# Reading a nanobody's interface with a single-stranded DNA-binding protein

The target, a single-stranded DNA-binding protein from an Actinomycetota bacterium: MADNTITLVGNLTRDPELRFTANGRAVASFGIAVGRRYQVNGEWQEQTSYFNVTAWGDLGENAAASLSKGTRIVVTGRLEQREYTTREGDKRTAIDVIADELGPSPRR

The starting nanobody: QVQLQESGGGLVQAGGSLRLSCAASGSISGADRAGWYRQAPGKQREFVAISFRGSEYYAGSVKGRFTISRDNAKNTVYLQMNSLEPEDTAVYYCNVRIRGRDYWGQGTQVTVSA

The site has two parts. One is a stretch of strand and loop running from target Leu18 to Gly24, including the aromatic Phe20. The other is a helix carrying acidic Asp58 and Glu61, followed by Asn62 and Ala65. The nanobody meets them with its three CDR loops and framework Phe47, whose backbone hydrogen-bonds to that of target Ala22. Numbering is sequential along each chain, not by an antibody scheme.

All structures and binding effects here are computed predictions, not measurements. Each candidate is built on the best design so far, the working design, and compared with it.

## The acidic helix and target Phe20

Consider R97N, in CDR3, where the nanobody's Arg97 forms salt bridges with target Asp58 and Glu61. Predicted affinity is lower than for the starting design, which stays the working design. The candidate has no reliable docked pose, so its contacts cannot be read. Asparagine is short and neutral, and probably cannot replace a long cation between two carboxylates.

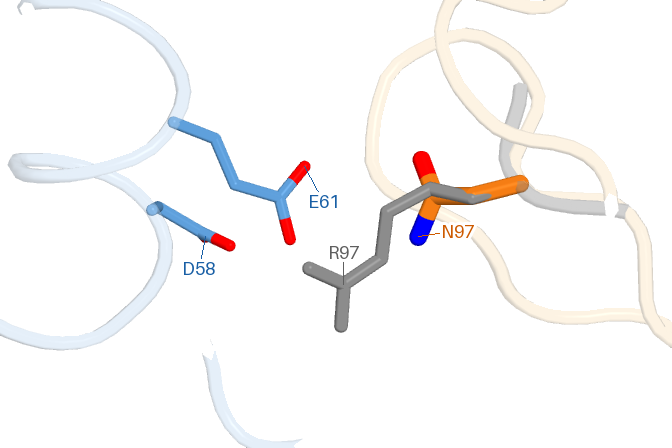
R97N laid onto the earlier design's pose near target Asp58 and Glu61, with the old side chain gray, the new one orange and target residues blue. Dashes in these pictures mark polar contacts in a single prediction; the description keeps to bonds found in a majority of the models.

I50V shortens CDR2's Ile50, which rests against target Phe20. After this mutation, the binder is expected to lose affinity, so isoleucine stays. No trustworthy pose emerges. Valine keeps the beta branch but is one carbon smaller, which may leave a poorer fit against the ring.

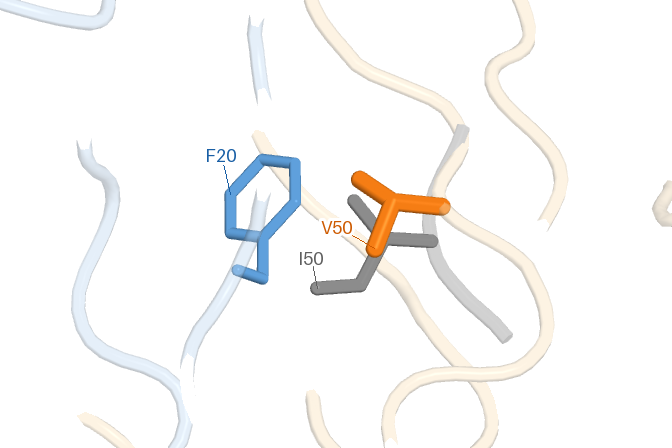
I50V beside target Phe20.

R33N replaces CDR1's Arg33, which lies against target Phe20 and pairs with Glu61. Put simply, the binder is predicted to stick much less tightly, and the mutation is dropped. Its placement on the target is uncertain. The likely problem is that asparagine has neither the reach nor the charge to form a salt bridge with Glu61.

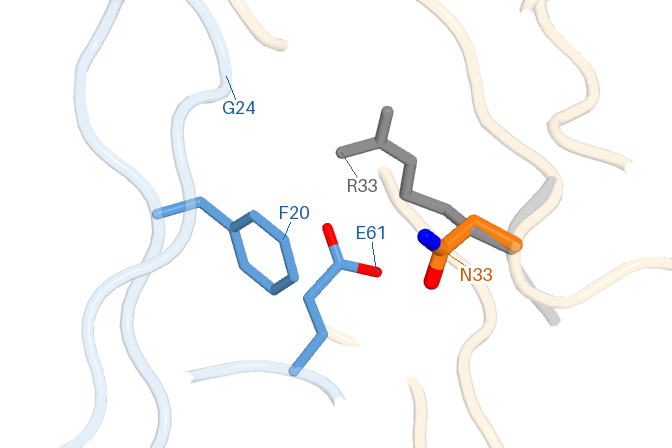
R33N laid onto the earlier design's pose, with target Phe20, Gly24 and Glu61.

## CDR2 between the strand and the helix

F52L changes the nanobody's Phe52, which contacts target Leu18, Glu61, Ala64 and Ala65. The modeled complex suggests tighter binding, and this becomes the working design. Leu52 touches only Glu61, while its neighbor Arg53 gains a hydrogen bond to target Asn62. Perhaps the smaller, more flexible side chain lets CDR2 settle better against the helix. Touching more residues does not necessarily mean fitting better.

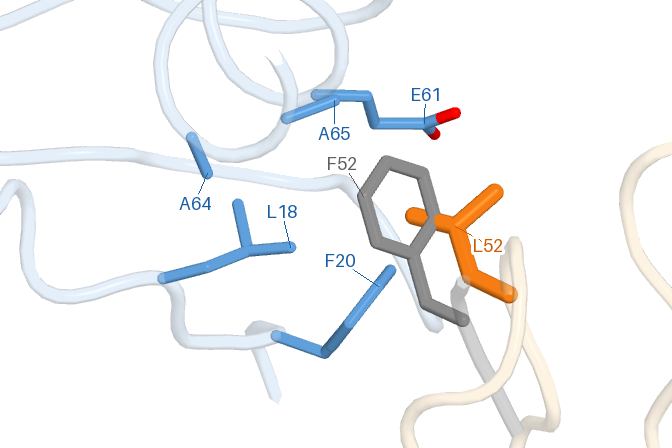
F52L among target Leu18, Phe20, Glu61, Ala64 and Ala65.

Y57L makes another aromatic-to-leucine swap, at CDR2's Tyr57, which lies against target Leu18 and Phe20. Per the model, affinity probably falls sharply, so tyrosine is kept. The candidate does not dock convincingly. A broad, flat ring may cover these two hydrophobic residues in a way that a branched aliphatic group cannot.

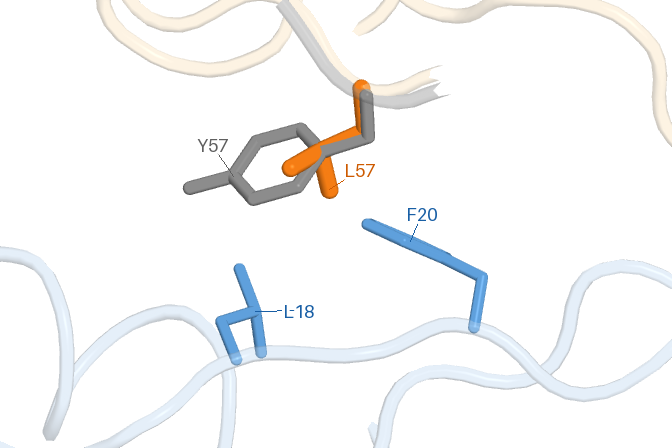
Y57L laid onto the earlier design's pose, with target Leu18 and Phe20.

Consider I50V/R53Y/R97N. The nanobody's Ile50 touches target Phe20, Arg53 hydrogen-bonds to Asn62 and contacts Ala65, and Arg97 pairs with Asp58 and Glu61. Relative to the working design, computed affinity is far lower, and all three are discarded. There is no dependable pose to inspect. I50V and R97N were each unfavorable alone, so this says little about tyrosine at 53.

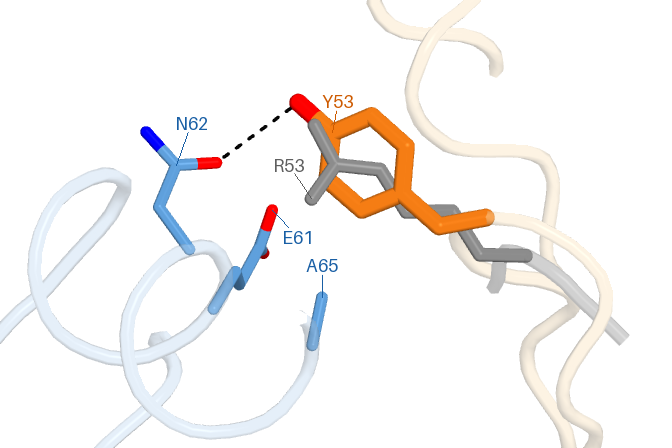
R53Y with target Glu61, Asn62 and Ala65.

R33H/L52I/Y57V touches both parts of the site. In the working design, Arg33 pairs with target Glu61 and hydrogen-bonds to the Gly24 backbone, Leu52 leans on Glu61, and Tyr57 covers Leu18 and Phe20. After these mutations, the binder shows a large predicted loss in affinity, and none is kept. The binding mode is unresolved. Mostly neutral histidine and the missing ring at 57 are both plausible causes, but the three effects cannot be separated.

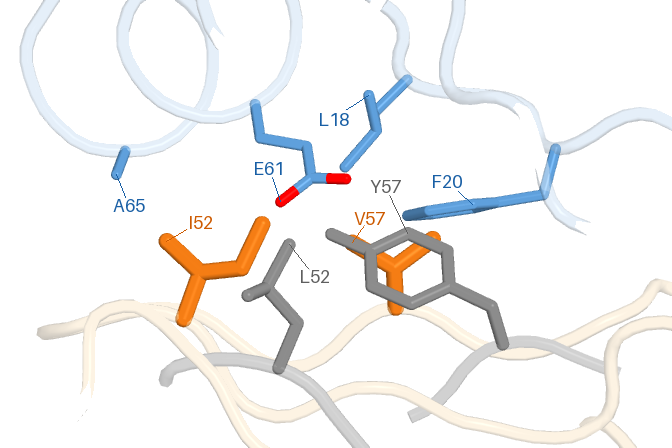
L52I and Y57V with target Leu18, Phe20, Glu61 and Ala65.

L52D puts a carboxylate where the nanobody's Leu52 rests on target Glu61. Put simply, the binder is expected to hold on far less tightly, so leucine stays. No clear pose is found. Aspartate would give up nonpolar contact and bring a negative charge next to a glutamate, which probably explains the loss.

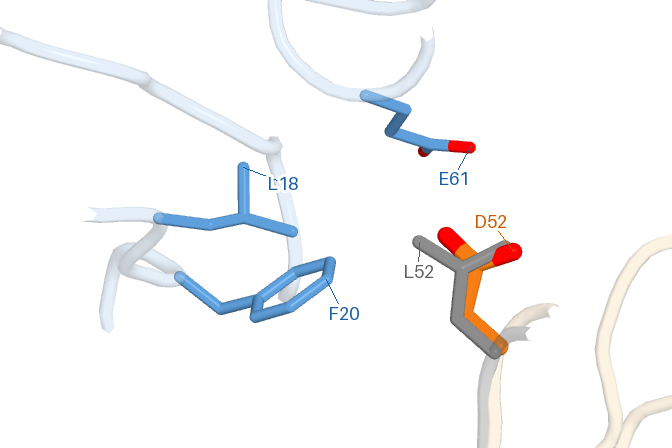
L52D laid onto the earlier design's pose, with target Leu18, Phe20 and Glu61.

## Side chains facing Phe20 and Glu61

R33Y offers an aromatic ring in place of the nanobody's Arg33, which bonds to target Glu61 and the Gly24 backbone. The modeled complex suggests much looser binding, and the mutation is rejected. The model cannot place this candidate reliably. Tyrosine is large and can donate a hydrogen bond, yet it fares badly, as asparagine did, pointing to positive charge as the missing ingredient.

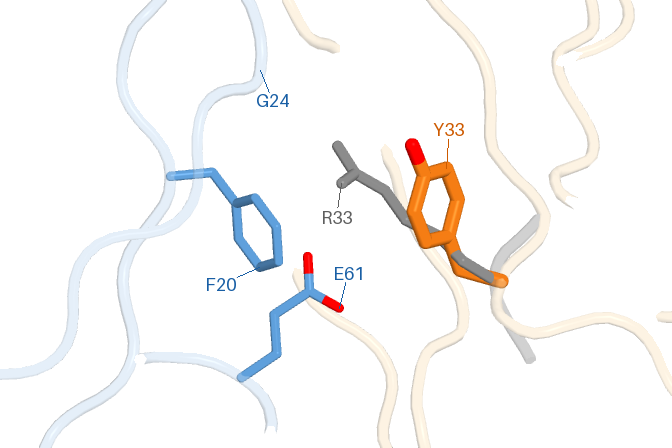
R33Y laid onto the earlier design's pose, with target Phe20, Gly24 and Glu61.

Y57V, now on its own, removes the nanobody ring that contacts target Leu18 and Phe20. Per the model, it probably lowers affinity a great deal, leaving the working design unchanged. Again the pose is uncertain. Together with Y57L, this suggests that hydrophobicity alone is insufficient here. It could also account for the loss with R33H/L52I/Y57V, so that candidate gives no verdict on its other mutations.

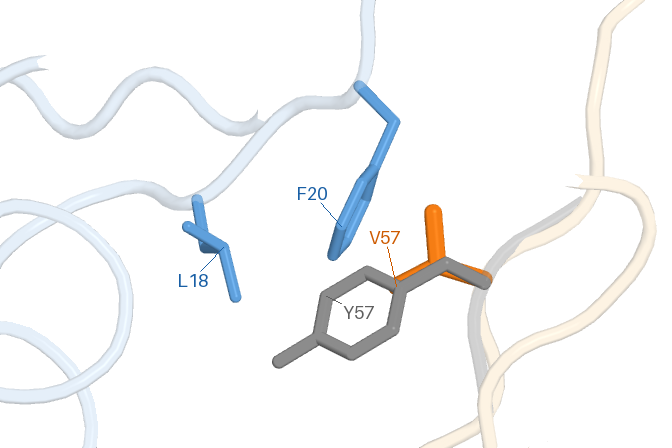
Y57V with target Leu18 and Phe20.

Consider I50L, which swaps the nanobody's Ile50, against target Phe20, for its isomer. Predicted affinity drops steeply, and isoleucine remains. No credible complex results. Valine keeps the branch point but loses size, while leucine keeps the size but moves the branch, so the position seems to need both.

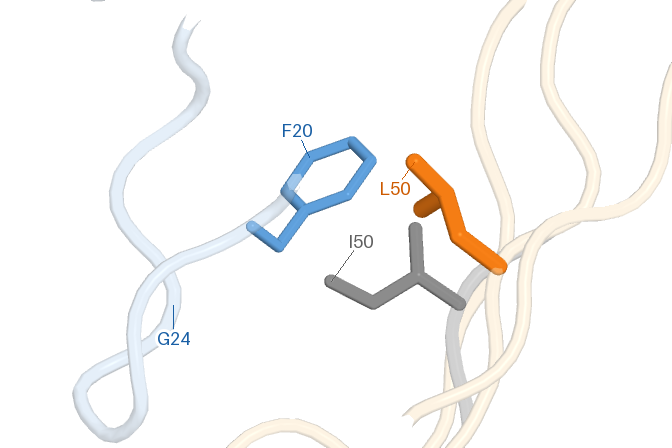
I50L with target Phe20 and Gly24.

R97D reverses the charge of the nanobody's Arg97, the partner of target Asp58 and Glu61. After it, the binder is expected to suffer a large loss in affinity, so arginine stays. This candidate also lacks a settled pose. The likely reading is electrostatic: neutral asparagine removes an attraction, and aspartate goes further by adding repulsion.

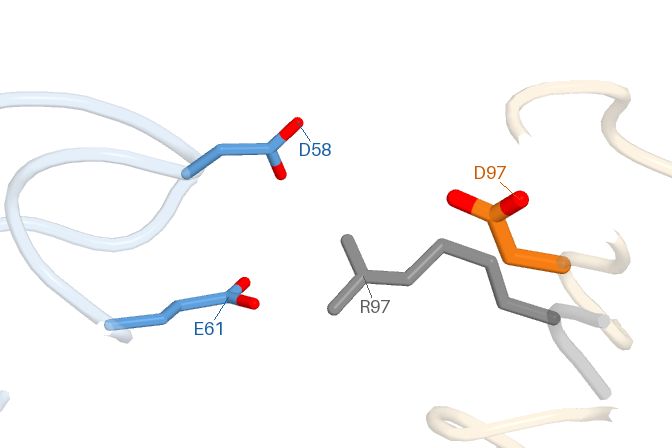
R97D facing target Asp58 and Glu61.

## The loop at target Ala22

A59F enlarges CDR2's Ala59, which has no consistent contact with the target. Put simply, the binder is predicted to stick more tightly, and this becomes the working design, with Leu52 retained. Phe59 reaches target Ala22, which framework Phe47 also contacts. The ring probably adds nonpolar contact at the edge of the interface, across a gap that alanine is too short to span.

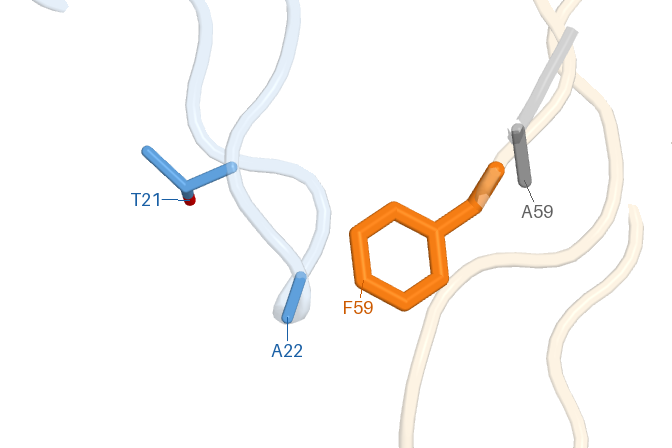
A59F near target Thr21 and Ala22.

F59Y adds a hydroxyl to the nanobody ring now resting on target Ala22. The modeled complex suggests essentially unchanged binding, so the working design keeps Phe59. Tyr59 makes the same contact with Ala22. The ring appears to do the work, with the hydroxyl tolerated but offering no clear benefit.

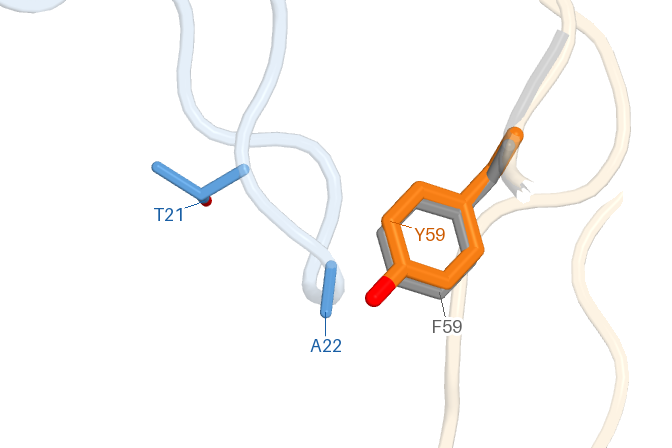
F59Y near target Thr21 and Ala22.

## CDR2 and CDR1 along the helix

R53M replaces the nanobody's Arg53, which in the working design hydrogen-bonds to target Asn62 and the Glu61 backbone and lies against Ala65. Per the model, affinity probably decreases, and arginine is retained. Met53 only grazes Ala65, and its side chain cannot donate those hydrogen bonds. A close approach between the nanobody's Asp32 and target Glu61, both negative, also disappears, but that relief apparently does not make up for the lost contacts.

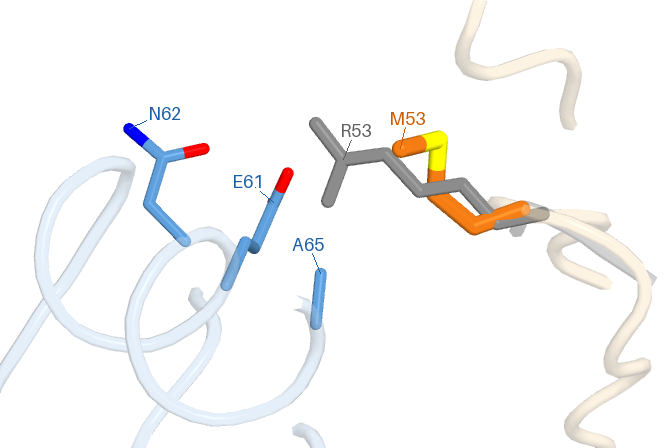
R53M with target Glu61, Asn62 and Ala65.

Consider G30S/R33K/A34M, all in CDR1. Gly30 and Ala34 make no persistent target contact, and Arg33 at this stage just pairs with target Glu61. Predicted affinity is raised, and the candidate becomes the working design. Lys33 preserves the salt bridge, Ser30 and Met34 make no steady contact, and the like-charge approach between the nanobody's Asp32 and Glu61 is gone. That relief may help, as might a change in the loop's shape, but no single mutation can be credited. Lysine's compatibility does fit the idea that position 33 needs a cation.

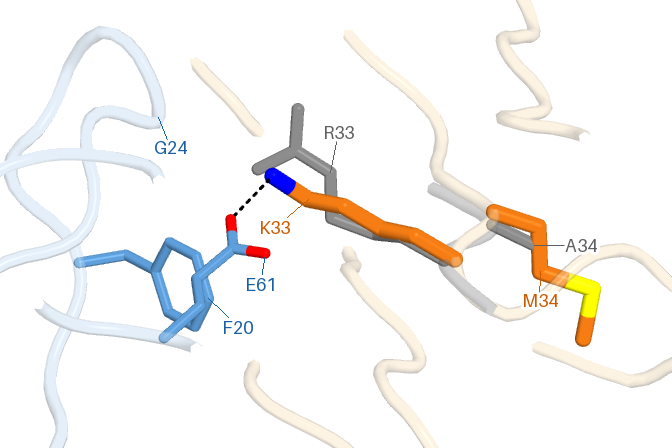
R33K and A34M with target Phe20, Gly24 and Glu61.

## What the target asks of a binder

The best design overall carries G30S/R33K/A34M/F52L/A59F: QVQLQESGGGLVQAGGSLRLSCAASGSISSADKMGWYRQAPGKQREFVAISLRGSEYYFGSVKGRFTISRDNAKNTVYLQMNSLEPEDTAVYYCNVRIRGRDYWGQGTQVTVSA

It is predicted to bind far better than the start, although confidence in its modeled interface is only moderate.

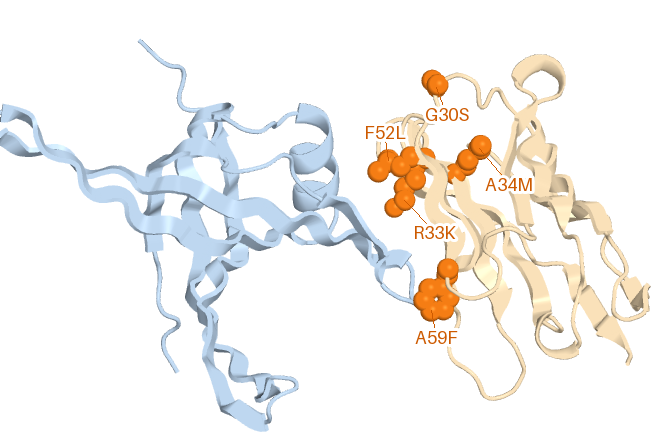
The whole final complex, with the target pale blue, the binder pale orange and side chains that differ from the start as orange spheres.

Along the helix, the predictions favor long, positively charged side chains on the binder: Arg97 for target Asp58 and Glu61, lysine or arginine at 33 for Glu61, and Arg53 as a hydrogen-bond donor to Asn62. At binder position 52 they prefer leucine to the bulkier phenylalanine.

Along the strand and loop, they favor well-fitted hydrophobic groups: Ile50 against target Phe20, Tyr57 over Leu18 and Phe20, and phenylalanine or tyrosine at 59 against Ala22. Framework Phe47 contacts target Phe20, Thr21, Ala22 and Gly24 and keeps its backbone hydrogen bond to Ala22, though its importance is untested by mutation.

The predictions argue against neutralizing binder positions 33, 53 or 97, placing an acid at 52 or 97 near the target's carboxylates, and trading the ring at 57 for an aliphatic side chain. They also warn against seemingly conservative swaps at Ile50, where both valine and leucine are expected to weaken binding.